# Substitutions in an antibody Fv against ribonuclease P protein

The target is the ribonuclease P protein component from the Solemya velesiana gill symbiont.

Target sequence: MTAVKARFPRSSRLLKPAEFSRVFERPGKSVDNCFTVFYRSNDLEGPRLGLAISKKNVRRAVDRNLIKRLIRESFRIRQPQLGGLDIIVMARRNLPIGDRSALRDSLDKHWSNLVKRNKKR

Starting Fv, with each chain numbered sequentially: VH: QVQLVQSGAEVKKPGASVKVSCRASGYTYDVYRASWVRQAPGQGLEWMGWILFEWGFKDYSQKLQGRVTMTTDTSTNTVYMELRTLQSDDTAVYYCAREVLDTPRTDEYEGMEVWGQGTTVTVSS VL: DVVMTQSPLSLPVTLGQPASISCRSSQSLDDDDGDTDLNWFQQGPGQSPRRLIYKVSNRTSGVPDRFSGSGSGTDFTLKISRVEAEDVGVYYCMQVLKSNRTFGGGTKVEIK

The predicted pose of the binder on its target:
């Protein structure tokens, strides 16, 4: 069995502004108190992840970096089930930064919602 | 209730630029797409582009690509549309419209649900 | 671009009678989520447009039930079951499937 070369390779990232704009053209949505997740089908073999963590909603840079790492870790674990989706994650105001278990549970619910929506297609 | 209030009417000469503002009242933190639509006298509606409030992701109509720039100001909850190199056929009423994206409900708020009052721009020599 | 074609361009109607407006798209407006991305707008004289119908058949809150939308694929219809004086104006369809939104050319409804 060939080992995965990287945990979060460049090919699994949304980096260019145009890639983000494409999702926002007509996004699917999953929303709770912690995160808003936008998504759109792509023509690739796997999912890509973009992050939009605003200073307005998460004031401290250390907290934004923590949230970004949690999102990436959670995405990596579910990556095989997500299929060909371009995905953007935004942090909501007042998410419980000190409760990492709640944040991970929220993200996992979002991934499950995306898997269900993708199967309907 | 969110309202969209646009800047006042403008008269411009050919070759000039115009910058129209659209301010959302009510100070919501919704993720929304602001769209700009124009209407020449006696004509139909023409989409110009959209910009995602706060983050600035955008797309412009191919016809206006290179002449239009949209920006946001989060401190005043305002979006701007600037149209450069104006010609007489740019005379129109310019509308901003909003689509809220940050809701757990259905997509009922998509598709320009809230509109500004319009800004008349007249381009004459 | 997705071309949107409306007919008729002008629709004189007697008060209390039905009106029907057609909109055709150059390609299917069905999206990846199983919805159909066609909205209808109304613009009264001297007013900003307002959305009447979203996703073919869903009335915007506050729109009277005499307005209804139908259709699928590339062919869509807006109906007014009984035209009232306040319904005068121009009606537009718009596709929201693509980022580059395109409107139909408009149908002017007026009382004859």

Every structure and effect reported here is a computed prediction, not a measurement.

## Heavy CDR1 and CDR2, with the light-chain loops

Step 1 combines heavy Val31Tyr/light Asp31Glu, and the predicted result is a setback relative to the start. Heavy Val31, in CDR1, rests against target Phe38 and Met90. Tyrosine keeps the Met90 contact and forms hydrogen bonds to target Asn57 and the backbone of Ala91, but loses Phe38. In light CDR1, glutamate preserves the salt bridge to target Arg26. The new polar bonds may be a poor trade for a compact hydrophobic fit, although neither substitution is tested alone. The starting Fv remains the working design.

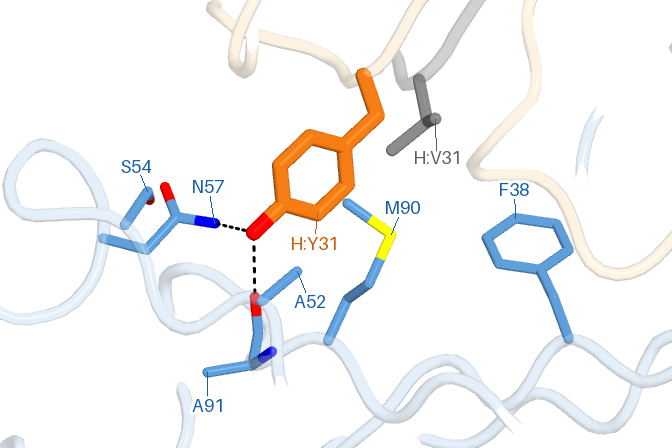
Heavy Val31Tyr near target Phe38, Asn57, Met90 and Ala91, with the old side chain in gray, the new one in orange and target residues in blue. Here and below, any dashes link polar atoms that lie close in one sampled model; the discussion ignores those that don't recur across predictions.

In step 2, the variant heavy Leu52Val/light Leu97Tyr gives a gain in predicted affinity. Heavy position 52, in CDR2, contacts target Phe24 as either leucine or valine. Light position 97, in CDR3, keeps its hydrogen bond to target Arg26, which is made through the backbone and needs no particular side chain. These unchanged contacts do not explain the gain. Both substitutions enter the working design.

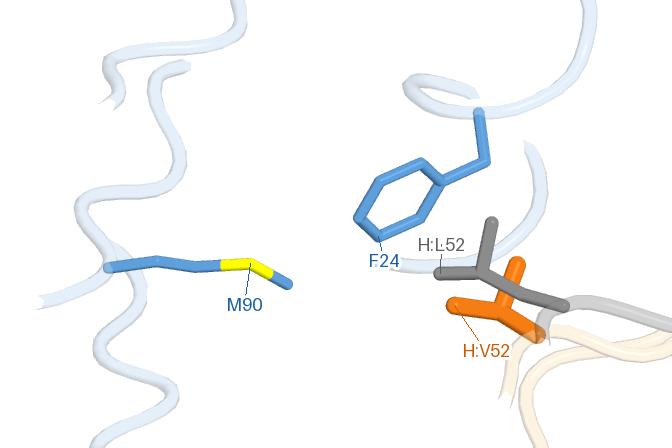
Heavy Leu52Val beside target Phe24 and Met90.

Step 3 introduces heavy Phe57Tyr, which lowers the Fv's predicted affinity. This CDR2 phenylalanine lies against target Phe20, Ser21 and Phe24, on a helical surface. Tyrosine retains those contacts and also reaches target Pro17, while nearby heavy Trp55 exchanges target Ser54 for Phe24. The only chemical addition is a hydroxyl, which may be costly to place against a largely nonpolar patch or may nudge the neighboring tryptophan. Heavy Phe57 stays.

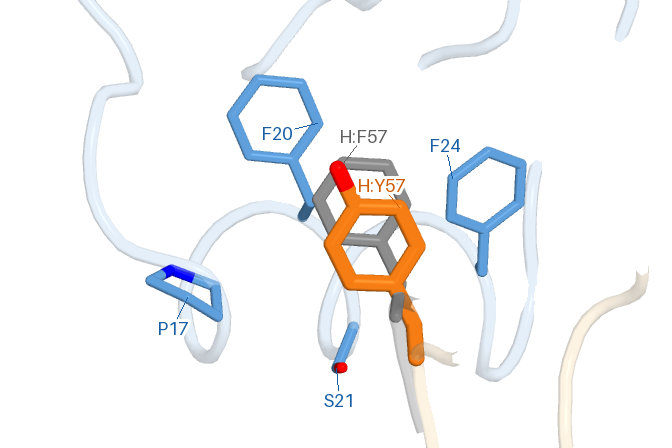
Heavy Phe57Tyr with target Pro17, Phe20, Ser21 and Phe24.

For step 4, heavy Trp55Ile/Asp59Arg, the prediction is a large setback. Heavy Trp55, also in CDR2, spans target Ala52, Ser54 and Met90, whereas the smaller isoleucine meets Phe24 and Met90. Arginine replaces an unfavorable approach between heavy Asp59 and target Glu25 with a salt bridge, but heavy Trp50 and Lys58 both lose contact with target Ser21. The better charge pairing apparently cannot offset the missing indole ring, the disturbance at Ser21, or both. Neither substitution is kept.

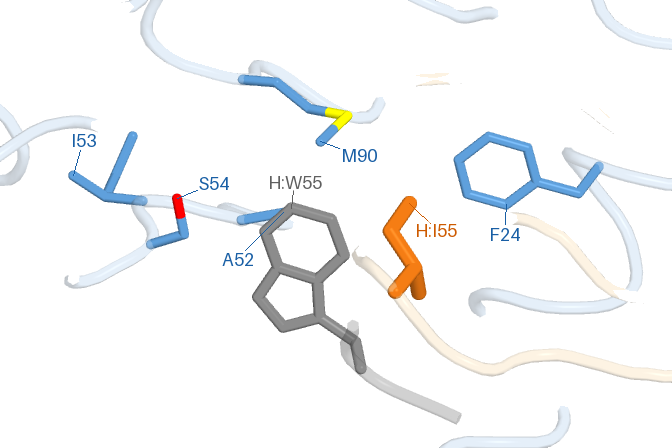
Heavy Trp55Ile among target Phe24, Ala52, Ser54 and Met90.

## Heavy CDR3 and the aromatic residues of heavy CDR2

The step 5 variant, heavy Tyr109Gln, shows a loss of predicted affinity. The CDR3 tyrosine lies against target Lys29, which glutamine only grazes. An aromatic ring offers a broad face to a long lysine side chain, and a flexible amide is probably a poorer partner. Light Asp33 gains a salt bridge to target Arg117, but this does not rescue the variant, and the tyrosine is retained.

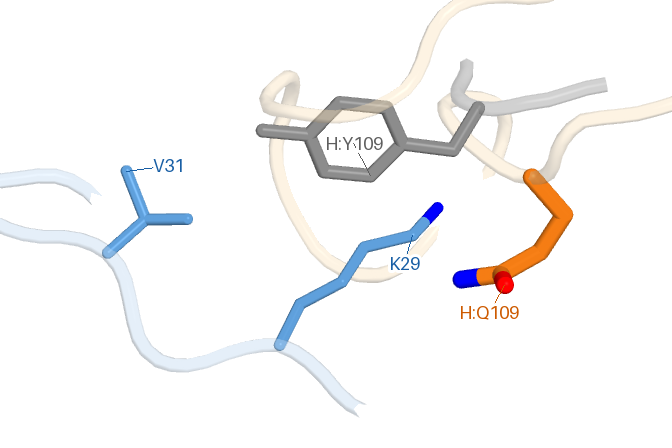
Heavy Tyr109Gln next to target Lys29 and Val31.

Step 6 applies heavy Trp55Phe/Asp102Glu, which sharply lowers modelled affinity. Phenylalanine reaches the same target residues as tryptophan: Ala52, Ser54 and Met90. In CDR3, heavy Asp102 sits against target Thr36, while the longer glutamate makes only marginal contact with Thr36 and Arg92. The Fv also shifts on the target, and heavy Phe57 loses target Ser21. Both substitutions preserve chemical class, so side-chain size and shape probably matter at one or both sites. The working design is unchanged.

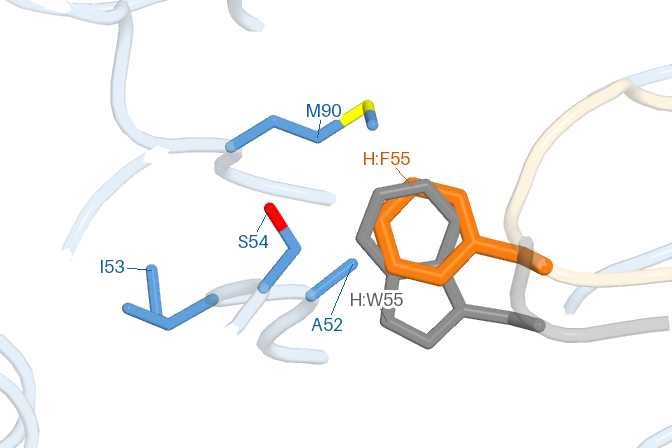
Heavy Trp55Phe with target Ala52, Ile53, Ser54 and Met90.

Step 7, heavy Phe57Val, amounts to a large predicted setback. Valine still touches target Ser21 and Phe24 but no longer reaches Phe20. Heavy Trp50 loses target Glu25, and heavy Trp55 trades target Ser54 for Phe24 and Ile88. Together with step 3, this suggests that the site suits a ring with enough reach to cover the helical patch and no polar tip. Phenylalanine is again retained.

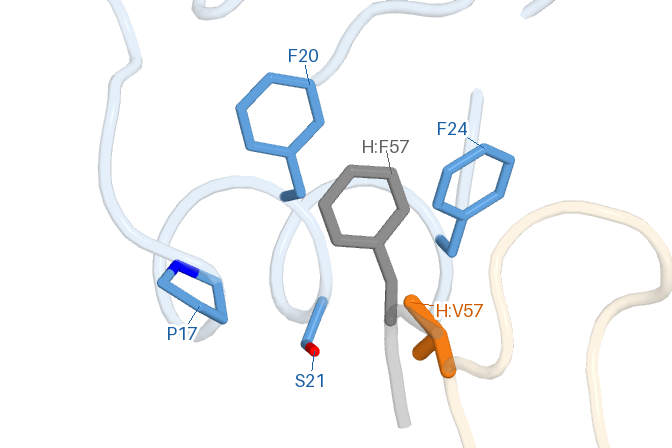
Heavy Phe57Val beside target Pro17, Phe20, Ser21 and Phe24.

## Around target Phe24, Glu25 and Arg26

In step 8, the variant heavy Glu108Pro/light Arg101His yields a predicted affinity gain. Neither original CDR3 residue has a persistent contact with the target. The proline has none either, and the histidine only brushes target Glu25. Elsewhere, light Asp37 settles against target Arg26, while light Ser99 loses its packing with Glu25. These small changes offer no clear explanation. Proline may stiffen the heavy loop in a useful shape, but its effect cannot be separated from that of histidine. Both substitutions are carried forward.

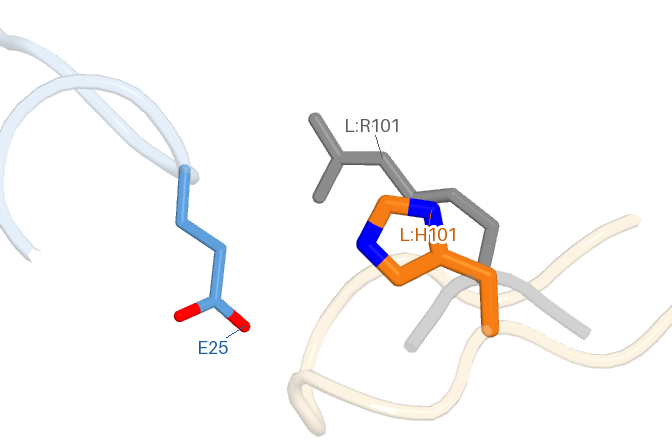
Light Arg101His near target Glu25, with the previous binder superimposed on the new pose.

Step 9 makes the substitution heavy Val52Thr, which leaves predicted affinity about the same. Threonine has nearly the shape of valine and maintains the contact with target Phe24. The position appears to tolerate a hydroxyl in place of a methyl group without benefiting from it. The working design keeps valine.

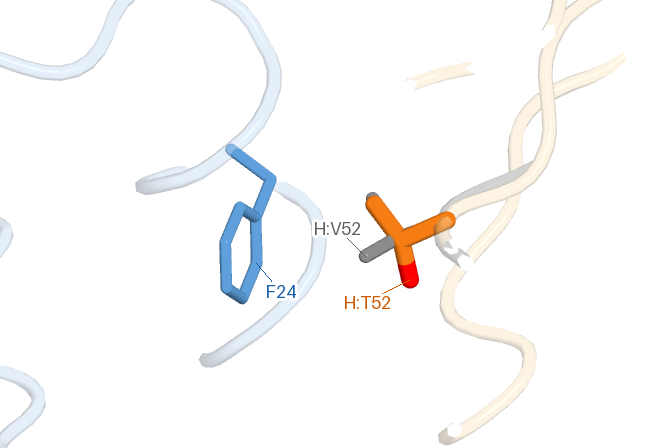
Heavy Val52Thr beside target Phe24.

For step 10, heavy Trp55Gly/light Ser99Lys, the computed outcome is a large setback. Glycine gives up the tryptophan's contacts with target Ala52 and Met90 and forms no lasting replacement. In light CDR3, lysine preserves the backbone hydrogen bond to target Glu25 and adds packing against that residue. Light Tyr97 gains packing with target Arg26, while light Asp33 loses its bond to the backbone of target Ser41. Removal of the indole is a plausible cause, consistent with steps 4 and 6, although each case includes a second substitution. The pair is discarded.

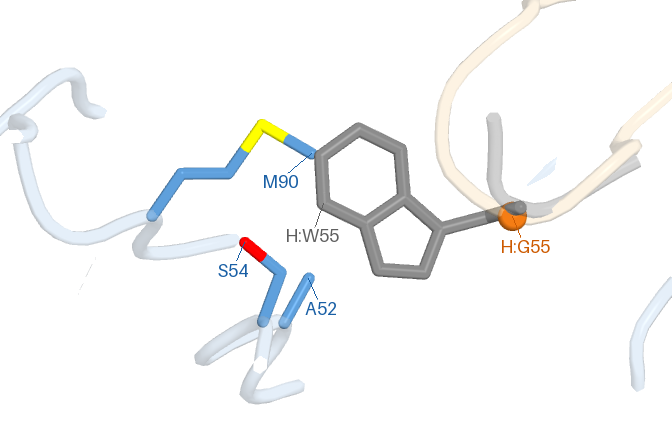
Heavy Trp55Gly with target Ala52, Ser54 and Met90.

The step 11 variant, heavy Phe57Pro/Glu110Tyr, shows a large loss of predicted affinity. In the working design, heavy Phe57 covers target Pro17, Phe20, Ser21 and Phe24, of which proline retains only Phe24. In CDR3, tyrosine abolishes the salt bridge between heavy Glu110 and target Lys29 and lies against target Arg26 instead. Light Asp31 and Asp37 lose their packing with that arginine. Reduced hydrophobic coverage and the missing charge pair may both contribute, and neither substitution is adopted.

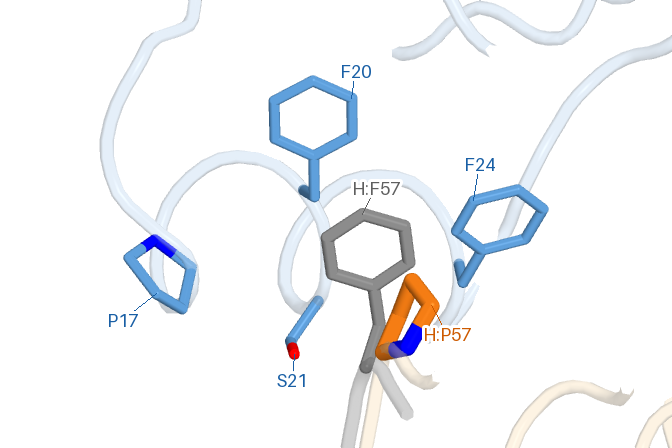
Heavy Phe57Pro near target Pro17, Phe20, Ser21 and Phe24.

Step 12 introduces heavy Glu110Tyr/light Asp31Trp, which lowers expected affinity. The salt bridge to target Lys29 disappears again, and this time the tyrosine finds no stable partner. Tryptophan at light position 31 touches target Arg26 but cannot reproduce the aspartate's salt bridge, although light Asp33 now forms one. The result suggests that these basic target residues are better served by acidic partners than by aromatic bulk. The working design keeps both acids.

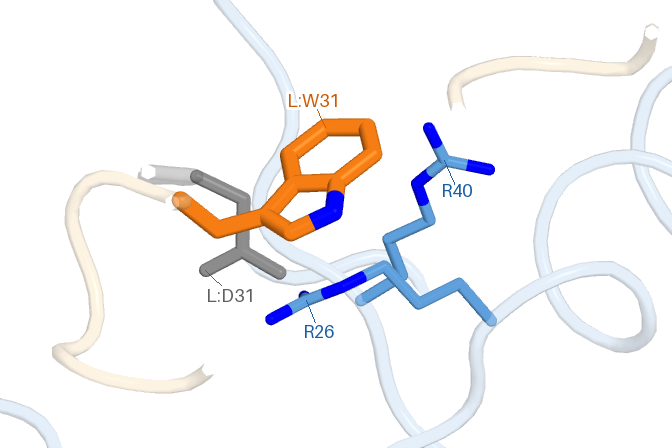
Light Asp31Trp with target Arg26 and Arg40.

Step 13, heavy Val52Leu, is a predicted improvement. Leucine, the starting residue, contacts target Phe24 as valine does. Heavy Leu101 meanwhile loses contact with Phe24, and light Asp33 gains packing against target Ser41. The longer side chain may fill the space beside Phe24 better than valine or threonine. This also suggests that the gain in step 2 comes from light Leu97Tyr, though the surrounding sequence differs between the two comparisons. Leucine returns to the working design.

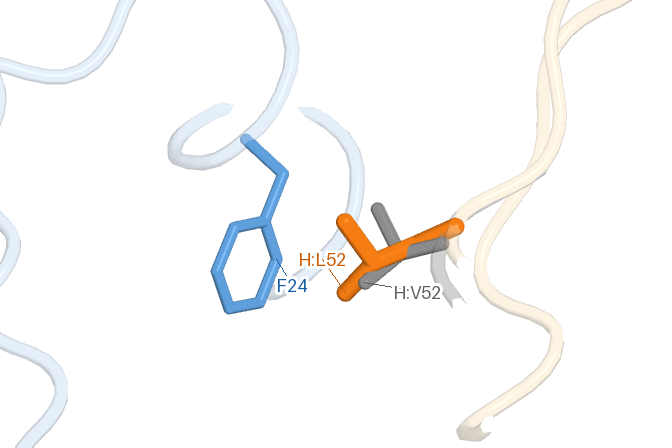
Heavy Val52Leu beside target Phe24.

## Backbone and side-chain contacts of the heavy loops

In step 14, the variant heavy Glu54Ser/Lys58Ala gives a large loss of computed affinity. In CDR2, heavy Glu54 only skims target Ser54 and Lys56, and serine remains marginally in touch with Lys56. The backbone hydrogen bond from heavy position 58 to target Ser21 is lost, even though alanine has the same backbone groups. Heavy Thr103 and light Val96 also lose backbone bonds, to target Lys29 and Arg26 respectively. Such scattered losses suggest a change in how the loops sit on the target. The substitutions are not kept.

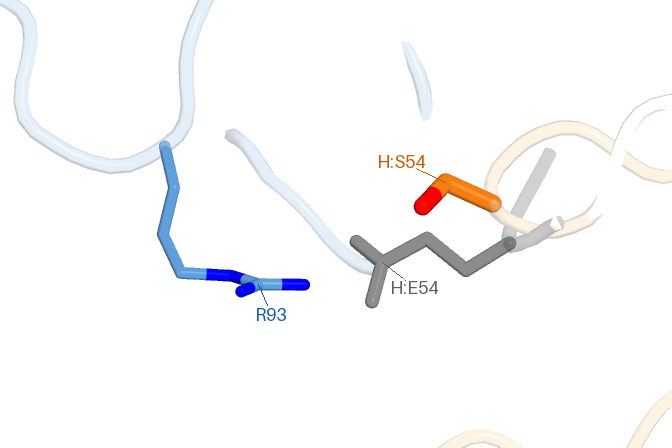
Heavy Glu54Ser with target Arg93, the previous binder being superimposed on the new pose.

Step 15 applies heavy Leu101Trp/Pro104Phe, which greatly lowers predicted affinity. In CDR3, tryptophan preserves the leucine's contact with target Phe38 and its backbone bond to Lys29, and also reaches target Phe24 and Pro27. Phenylalanine leaves the proline's partner, target Val31, for Arg92. Around them, heavy Asp102 loses its backbone bond to target Arg92, and both the heavy Thr103 backbone bond and the heavy Glu110 salt bridge to target Lys29 disappear. The added bulk probably displaces the loop's polar contacts. The working design is unchanged.

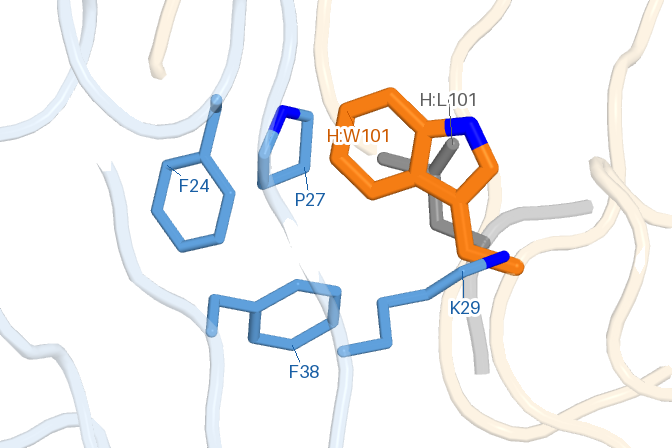
Heavy Leu101Trp among target Phe24, Pro27, Lys29 and Phe38.

## The interface as a whole

The best design in the series is the working design from step 13, which carries heavy Glu108Pro and light Leu97Tyr/Arg101His. It is predicted to bind far better than the start, and its interface is modelled with confidence. In that model, light His101 forms a hydrogen bond to target Glu25.

Final Fv: VH: QVQLVQSGAEVKKPGASVKVSCRASGYTYDVYRASWVRQAPGQGLEWMGWILFEWGFKDYSQKLQGRVTMTTDTSTNTVYMELRTLQSDDTAVYYCAREVLDTPRTDPYEGMEVWGQGTTVTVSS VL: DVVMTQSPLSLPVTLGQPASISCRSSQSLDDDDGDTDLNWFQQGPGQSPRRLIYKVSNRTSGVPDRFSGSGSGTDFTLKISRVEAEDVGVYYCMQVYKSNHTFGGGTKVEIK

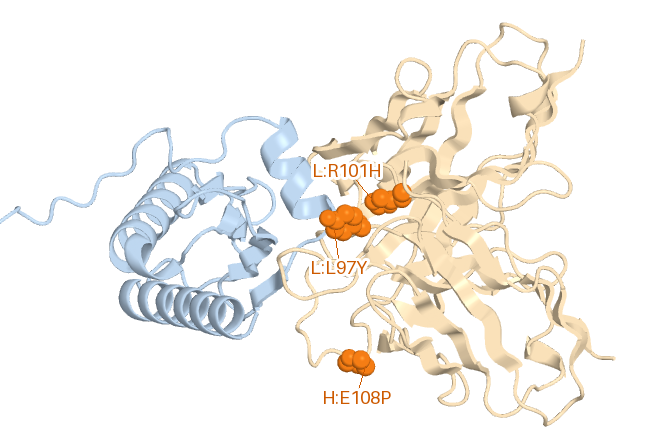
The whole final complex, with the target in pale blue, the binder in pale orange and side chains that differ from the start as orange spheres.

The predictions favor a hydrophobic center supplied by the heavy chain. Single substitutions support phenylalanine at heavy position 57 against the target helix, leucine at heavy 52 beside target Phe24, and tyrosine at heavy 109 near target Lys29. Paired substitutions point, less directly, to keeping heavy Trp55 over target Ala52 and Met90, and the compact heavy Val31, Leu101 and Pro104 against the target strands.

Around this center, the predictions favor acidic partners for basic target residues, with heavy Glu110 facing Lys29 and light Asp31 and Asp37 facing Arg26. They also favor loops that preserve backbone hydrogen bonds to target Ser21, Arg26 and Lys29. Light Tyr97 and the pair of heavy Pro108 and light His101 belong to the preferred design, although their contacts do not establish why. The changes to avoid, on these predictions, are shrinking heavy Trp55 or Phe57, adding a hydroxyl to heavy Phe57, replacing salt-bridging acids with aromatic rings, and enlarging heavy CDR3 side chains at the expense of the loop's polar contacts.